The target is the ATP-binding protein of an iron-siderophore uptake ABC transporter from Vibrio, or possibly one domain of it.

Target sequence: MVLAQQTPIVLLDEPTTYLDLAHQIDLLELLRTLNREQGHTIVAVLHDLNQACRYADHLIAFADGEIVAQGKPNTLISSDLVKQVFGLDSVIIEDPVSHTPMIVPRGNY

Starting minibinder sequence: SEEIRRLLREALRGEPEAVAIMFVEELSREEFEDLGMLAAMRHALRIFERRARRNPRYRELAERMRRLYEEYRERVRRKRQ

A model of the two together, with the target as the first chain:
């Protein structure tokens, strides 16, 4: 019997931690290339919402032990969602490079 | 399922918010949820293992999460066949 080859799934937990910004971007670009060129399904846990919005094909927000939101960044991300899930008052603008959502925290200003 | 939720809630208490992202072309909603849950469980396991270095109660939590993670991962693998 010939076994069919399955698309590999790669799980990465905080792969950008301890990298400077340039190397974080290099890593995220590499992960995208692995998916686009070799068909790997890659799942990564990130803490940077704007990197997540720029690079994700699908984004999953997790809170209180459950998945509370998921979808494509352009459909999913709004100021209301960011407030509801992350407790952050923000303005959402368009990233001028990738045309994905960019979260701008309001803070006190 | 309830035990997983409780352990995830416990692990994430006091931790920075995190999101799972995927580089994929197309998966069903169930497949996205399964992979997201695996990522969350593995993240929680690493949190429990880190904490266990200073507090032995977290060793038991880490072991319980590890068993649940492996069982969940196996179920996901079977679905994908």
């Amino acid at each position: 019997m010939v076994l069919a080859q399955q698309t590999p799934i790669v799980l990465l937990d905080e792969p950008t931690t301890y990298l400077d910004l340039a190397h974080q971007i290099d890593l995220l670009e590499l992960l995208r290339t692995l998916n686009r060129e070799q068909g790997h399904t890659i799942v990564a846990v990130l803490h940077d919402l704007n990197q997540a919005c720029r690079y994700a094909d699908h984004l999953i927000a997790f809170a209180d032990g459950e998945i509370v939101a998921q979808g494509k960044p352009n459909t999913l991300i709004s100021s209301d969602l960011v407030k509801q899930v992350f407790g952050l008052d923000s303005v959402i603008i368009e990233d001028p490079v990738s045309h994905t959502p960019m979260i701008v925290p309001r803070g006190n200003y | 399922s309830e035990e997983i939720r409780r352990l995830l809630r416990e692990a994430l208490r006091g931790e920075p918010e995190a999101v799972a992202i995927m580089f994929v072309e197309e998966l069903s909603r169930e497949e996205f949820e399964d992979l997201g849950m695996l990522a969350a469980m593995r993240h929680a396991l690493r949190i429990f293992e880190r904490r266990a270095r200073r507090n032995p109660r977290y060793r038991e939590l880490a072991e319980r999460m590890r068993r649940l993670y492996e069982e969940y991962r196996e179920r996901v693998r079977r679905k994908r066949q």

All structures and outcomes here are computed predictions, with no affinity measurements behind them.

The first variant, Ala20Ile, scores above the starting design and becomes the reference, the best design so far, on which further edits are made. In the binder's strand, Ala20 forms a backbone hydrogen bond with target Ile60. Ile20 lacks that bond in this model and only grazes target Val43, Ala44, His58 and Leu59. A β-branched residue generally suits a strand, but the contacts do not explain the gain.

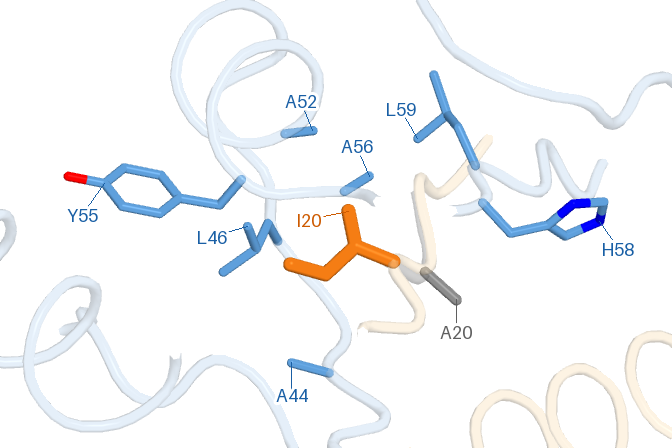
Binder edit Ala20Ile near target Ala44, His58 and Leu59, with the old side chain in gray, the new one in orange and target residues in blue. Here and below, any dashes link polar atoms that lie close in one sampled model; some don't hold up in repeat predictions, and the text doesn't count them.

Arg46Tyr, in the binder's second helix, scores level with the reference and is not kept. Arg46 forms a salt bridge with target Asp13 and a hydrogen bond to its backbone, whereas tyrosine just brushes target Asp13 and Tyr18. The charge pair therefore appears dispensable.

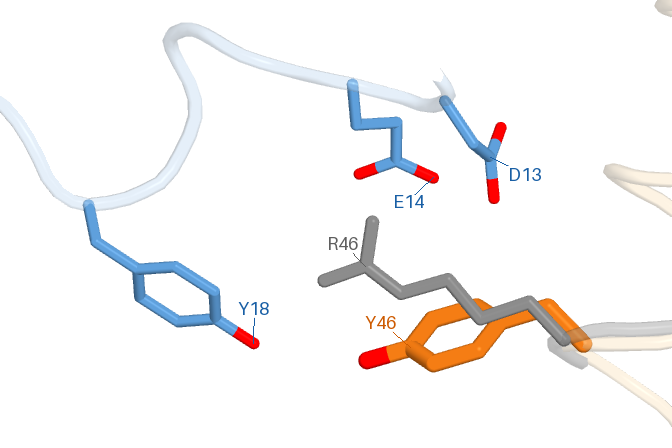
Binder edit Arg46Tyr beside target Asp13, Glu14 and Tyr18.

Met22Tyr scores far below the reference and is dropped. In the reference, this strand methionine makes only slight contact with target Ile42 and Asp57, and with tyrosine the binder cannot be placed reliably at all. A rigid ring may fit poorly where a flexible chain can adapt, although such light contacts do not establish a cause.

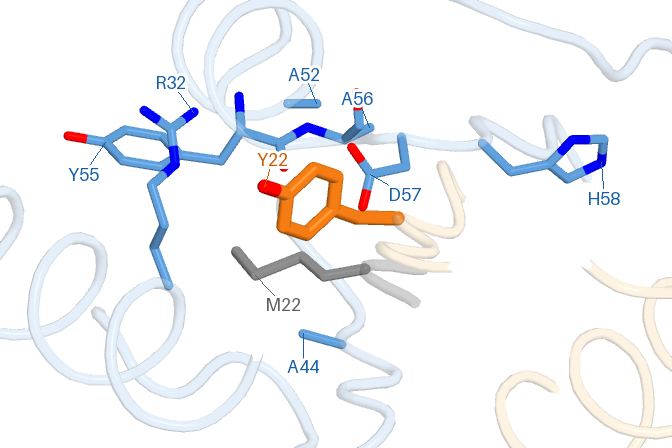
Binder edit Met22Tyr near target Tyr55, Asp57 and His58, with the variant laid onto the earlier design's pose.

Ala18Ile is superior by the score and is carried forward with Ile20. Ala18, in the loop leading into the binder's strand, hardly reaches target Val45, Leu46 and Ile60. Isoleucine rests against target Val45 and Phe62, suggesting that it fills hydrophobic space that alanine leaves open. The binder also gains contacts from Pro16 to target His47 and from Val19 to target Ala52, and its Arg5 hydrogen-bonds to the backbone of target Asp64.

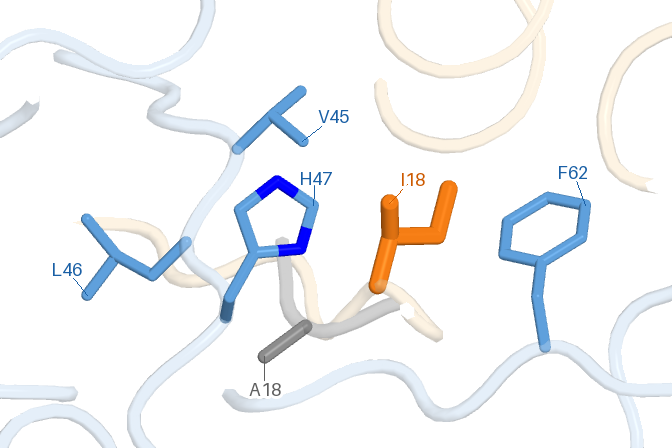
Binder edit Ala18Ile near target Val45, His47 and Phe62, with the old binder laid onto the new pose.

Arg9Lys and Val19His together score about the same as the reference, and neither is retained. In the first helix, Lys9 still touches target Asp64 but lacks the salt bridge of Arg9, and binder Arg5 loses its bridge to the same aspartate. In the strand, His19 keeps the backbone hydrogen bond with target Leu46, while side-chain contact shifts from target Leu46, Ala52 and Leu59 to His47, Leu49 and Phe86. Binder Ile21 and Arg42 pick up contacts with target Ala44 and Leu11, respectively. The edits may each be neutral or may offset one another.

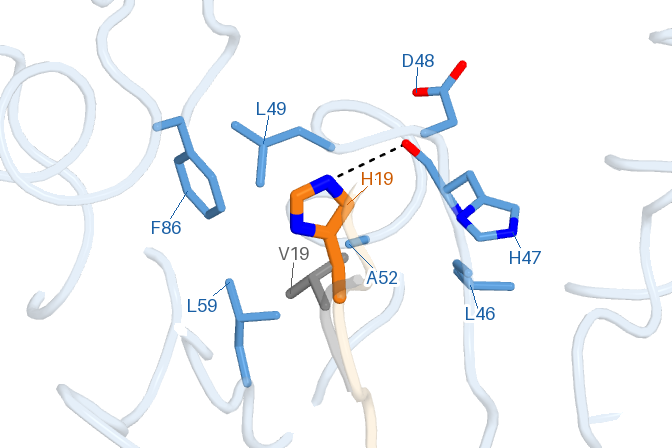
Binder edit Val19His among target Leu46, His47, Leu49 and Phe86.

With Arg29Pro, the variant is far inferior by the score and is discarded. Arg29, in the second helix, lies against target Gln70. Proline has no stable contact with the target, and the binder adopts a different pose. Because proline cannot donate a backbone hydrogen bond, a disturbed helix may matter more than the lost contact.

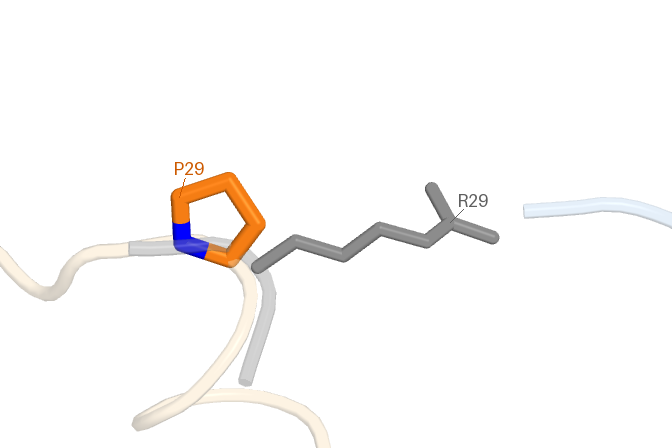
Binder edit Arg29Pro, with the old binder laid onto the new pose and no target residue close enough to draw.

The pair Met22Phe and Ala40Gly scores well below the reference, a large loss, and is set aside. In the current reference, Met22 nestles against target Val43 and Ile60 while its backbone bonds with target Asp57 and His58, and Ala40, in the second helix, touches target Phe62. The variant yields no dependable binding arrangement. The result resembles that of Met22Tyr and is consistent with a ring fitting poorly here, but glycine also removes a contacting methyl group and can loosen a helix, so neither edit can be singled out.

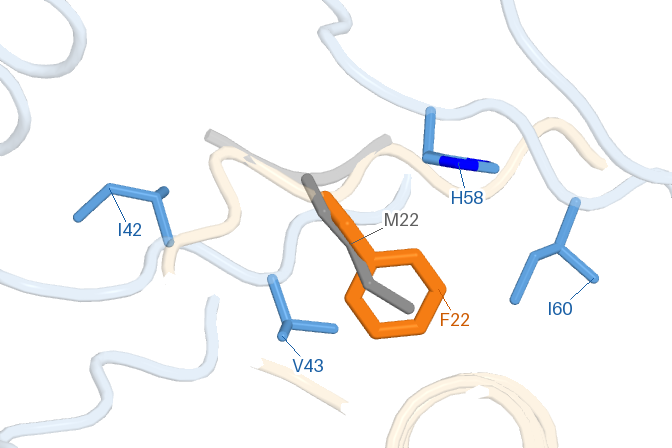
Binder edit Met22Phe near target Val43, His58 and Ile60.

Ile21Arg also scores far below the reference and is not adopted. Ile21 points from the strand toward target Leu46, Ala52 and Ala56. Arginine keeps these contacts and the backbone bond with target Ala44, extends to target Leu28, Tyr55 and Leu59, and hydrogen-bonds to the backbone of target Gln51. Nearby, binder Val19 trades target Leu46 and Ala52 for Phe86. The added contacts probably cannot repay the cost of placing a long, charged side chain in a largely nonpolar site with no acidic partner.

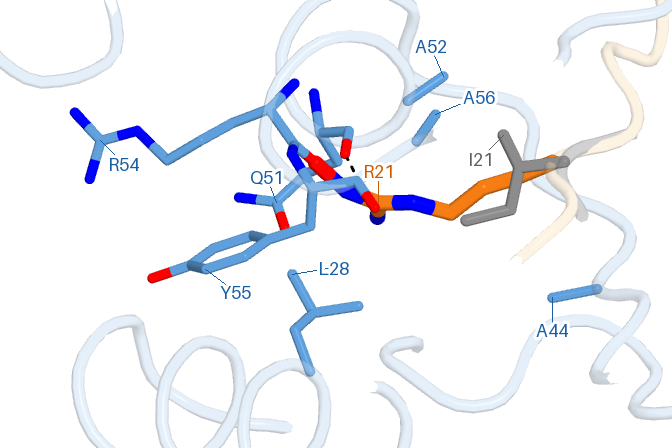
Binder edit Ile21Arg among target Leu28, Gln51, Ala52, Tyr55 and Ala56.

Gly36Leu is inferior by a wide margin in score, so the glycine stays. Gly36, in the second helix, lies at the edge of contact with target Ile60 and Phe62. With leucine the binder sits differently, and the new side chain only skims target Val43 and Val45. The helix may approach the target too closely here to leave room for a bulky residue.

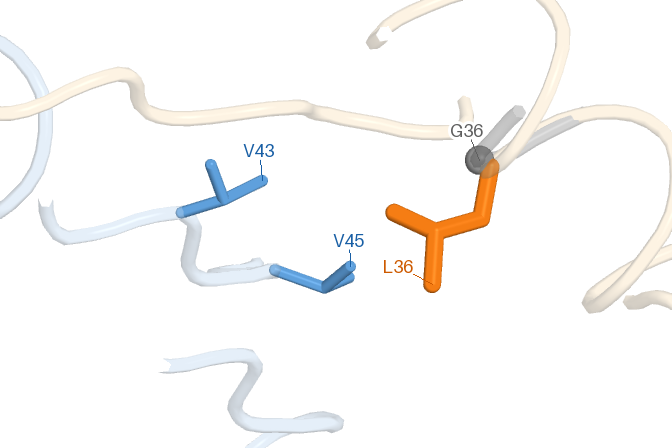
Binder edit Gly36Leu near target Val43 and Val45, with the old binder laid onto the new pose.

Combining Gly36Lys with Arg42His gives a score far below that of the reference, and both edits are dropped. The pose again changes. Lys36 leaves the vicinity of target Ile60 and Phe62 to contact target Val45 and form a salt bridge with target Asp13. Farther along the same helix, His42 replaces the hydrogen bond from Arg42 to the backbone of target Leu11 with contacts to target Ile67 and Gln70, including a hydrogen bond to the latter. Crowding at position 36 would fit both this variant and Gly36Leu, though the histidine may contribute.

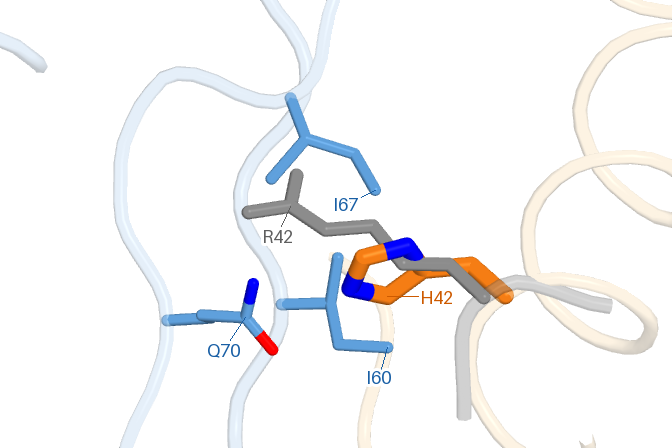
Binder edit Arg42His near target Ile60, Ile67 and Gln70, with the old binder laid onto the new pose.

Ala40Arg scores much lower than the reference and is rejected. Alanine sits against the ring of target Phe62, while arginine, in a rearranged complex, has only marginal contact with target Leu11 and Val43. Position 40 is one helical turn from Gly36, and this face of the helix seems poorly suited to a long, charged residue.

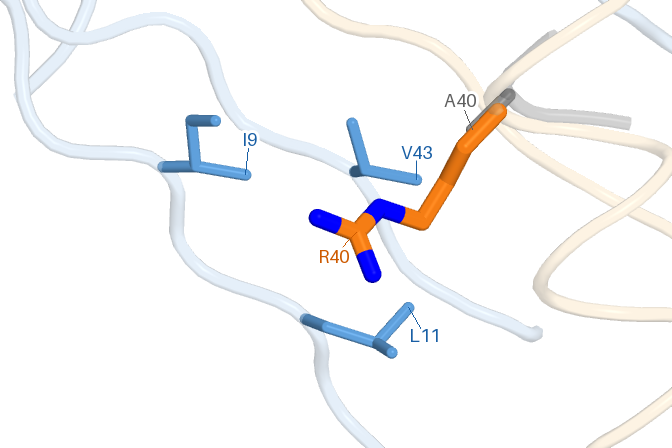
Binder edit Ala40Arg near target Ile9, Leu11 and Val43, with the old binder laid onto the new pose.

For Arg80Leu, near the end of the third helix, the score is essentially unchanged and the edit is not kept. Both side chains lean on target Ile9. The aliphatic part of arginine may already supply what leucine offers at this position.

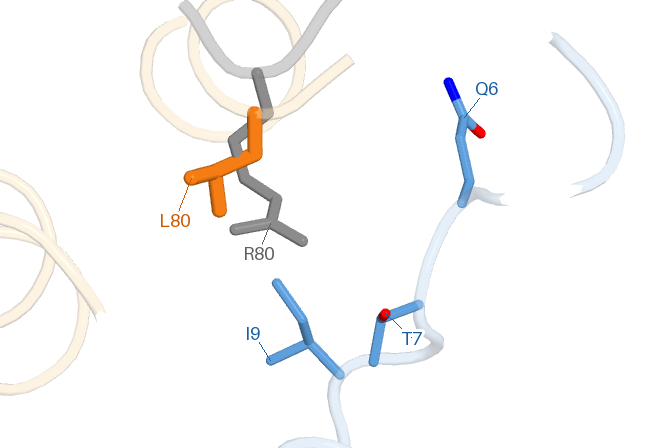
Binder edit Arg80Leu beside target Gln6, Thr7 and Ile9.

Met37Asp is greatly inferior by the score and goes no further. Met37, in the second helix, covers target Phe62 and Ile67. In the variant the binder is repositioned, with Asp37 touching target Pro8 and forming a backbone hydrogen bond with target Ile9. A short, charged side chain is a poor substitute on a hydrophobic patch, which probably accounts for the loss of the original arrangement.

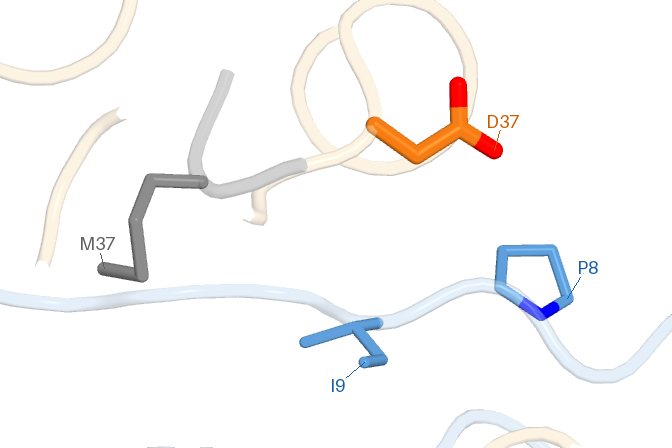
Binder edit Met37Asp near target Pro8 and Ile9, with the old binder laid onto the new pose.

The variant with Ile21Ala and Arg42Met scores above the reference and replaces it, adding both edits to Ile18 and Ile20. Ala21 retains the backbone bond with target Ala44 and contact with target Leu46, but no longer reaches target Ala52 or Ala56. Met42 gives up the hydrogen bond to the backbone of target Leu11 and instead lies along target Leu11, Leu12 and Asp13. Binder Met22 gains side-chain contact with target His58, while binder Arg5 loses its interactions with target Asp64 and Gly65. Broader packing by methionine, an easier fit of the strand, or both could be responsible, since neither edit is tested alone.

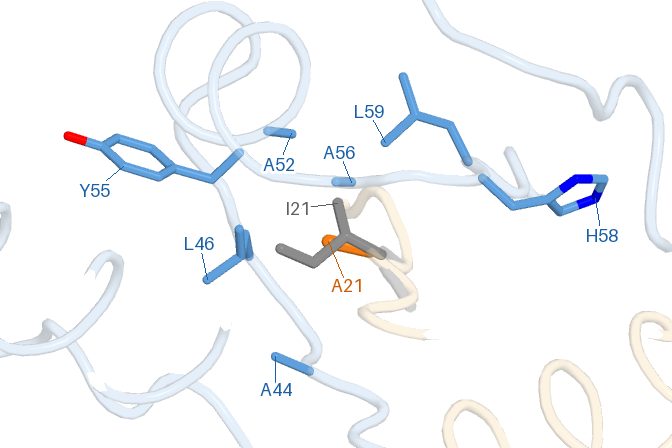
Binder edit Ile21Ala near target Ala44, Leu46, Ala52 and Ala56.

Val24Asp, in the loop after the strand, scores on a par with the new reference and is left out. Like valine, aspartate touches target Thr41 and bonds through its backbone to target Asp57, and it adds a hydrogen bond to Thr41. Binder Glu25 now contacts target Asp57, and binder Arg5 recovers its salt bridge with target Asp64. The site appears to accept a polar residue without benefiting from it.

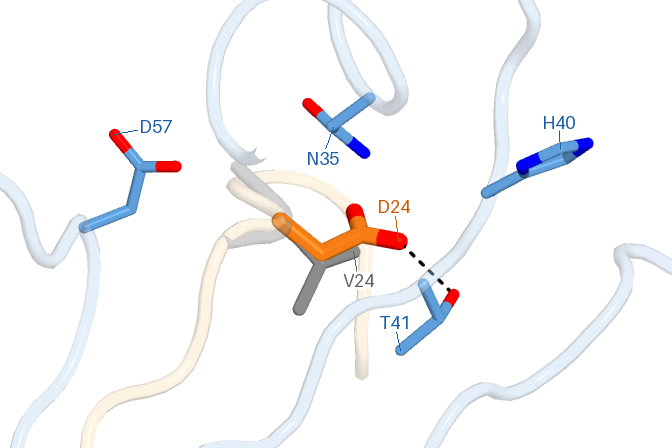
Binder edit Val24Asp beside target Asn35, Thr41 and Asp57.

Phe32Leu, in the second helix, scores neither above nor below the reference, which keeps its phenylalanine. Either residue rests against target His58, so this contact does not seem to need an aromatic ring. Binder Arg5 again regains its interactions with target Asp64 and Gly65 with no net benefit, suggesting that they count for little.

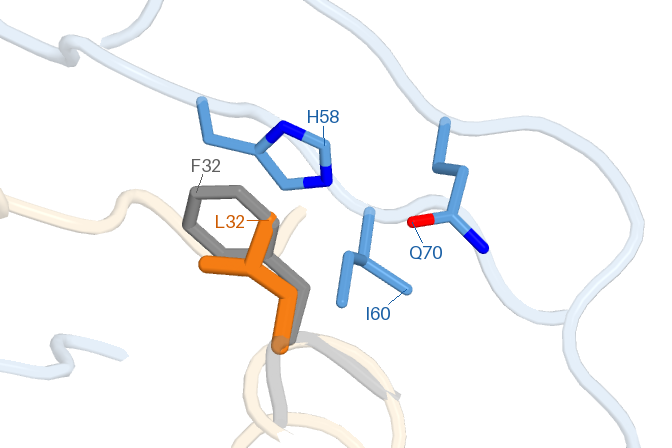
Binder edit Phe32Leu near target His58, Ile60 and Gln70.

The score of Glu17Pro roughly matches that of the reference, and the edit is not carried forward. In the loop before the strand, Glu17 bonds through its backbone to target His47 and touches target Phe86. Proline loses the bond but meets target Ala63, Val85 and Phe86. Binder Leu8 and Leu12 gain contact with target Phe62, and binder Ile18 forms a backbone bond with it. Meanwhile, binder Pro16 leaves target His47, and binder Val19 leaves target Leu46 and Leu59. These gains and losses may simply balance.

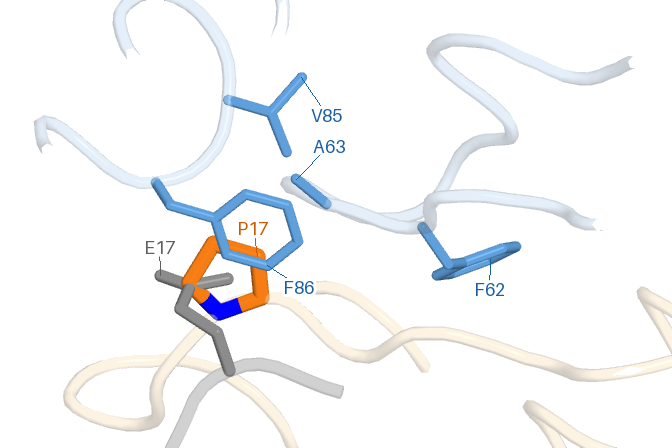
Binder edit Glu17Pro near target Phe62, Ala63, Val85 and Phe86.

Ile20Val scores about even with the reference, so isoleucine remains. In the current pose, Ile20 forms a backbone hydrogen bond with target Ile60 and contacts target Phe62, and valine does both as well. Either β-branched side chain appears adequate.

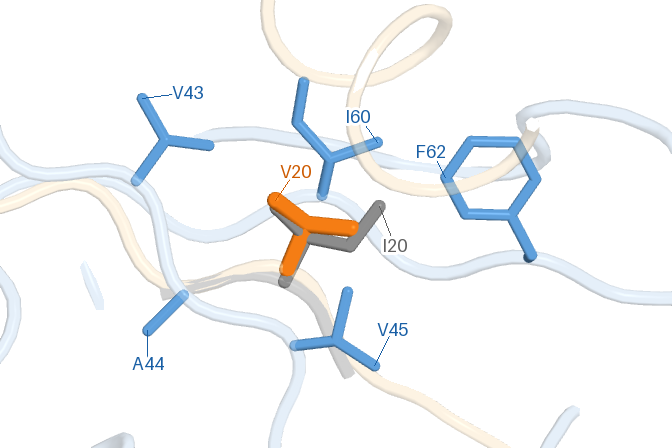
Binder edit Ile20Val near target Val43, Val45, Ile60 and Phe62.

The best design overall carries Ala18Ile, Ala20Ile, Ile21Ala and Arg42Met. It scores far above the starting design, and its interface is predicted with confidence.

Final sequence: SEEIRRLLREALRGEPEIVIAMFVEELSREEFEDLGMLAAMMHALRIFERRARRNPRYRELAERMRRLYEEYRERVRRKRQ

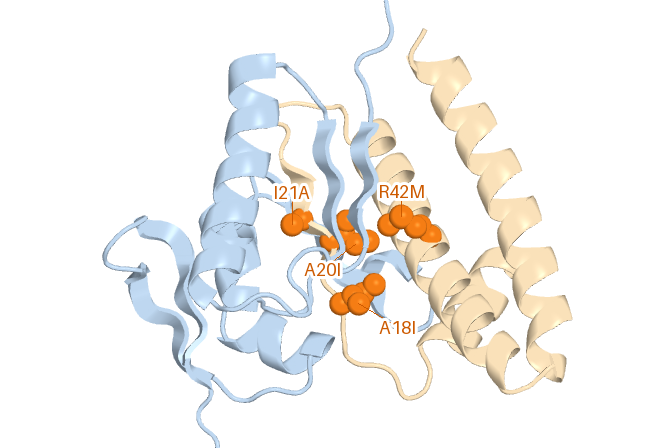
The whole final complex, with the target in pale blue, the binder in pale orange and the side chains that differ from the start as orange spheres.

The predictions favor a binder whose strand, residues 19 to 23, pairs through its backbone with target Ile42, Ala44 and Leu46 on one side and Asp57, His58 and Ile60 on the other. They favor isoleucine at binder position 18, against target Val45, and isoleucine or valine at 20, against target Phe62. Position 21 accommodates a nonpolar residue, with alanine in the best design, and position 22 suits flexible methionine against target Val43 and Ile60. Binder Phe23 contacts target Leu31, Arg32, Ile42 and Tyr55, and binder His43 hydrogen-bonds to target Asp13, but neither position is varied.

On the second helix, the models prefer small residues at 36 and 40 and a hydrophobic one at 37, covering target Phe62 and Ile67. Methionine at 42, along target Leu11 to Asp13, is favored in combination with Ala21. Binder positions 17, 24, 32, 46 and 80 tolerate the substitutions tried, as do 9 and 19 when changed together, and salt bridges to target Asp13 and Asp64 seem to add little to predicted binding. The edits to avoid, by these predictions, are arginine at 21 or 40, tyrosine and probably phenylalanine at 22, proline at 29, bulk at 36 and aspartate at 37.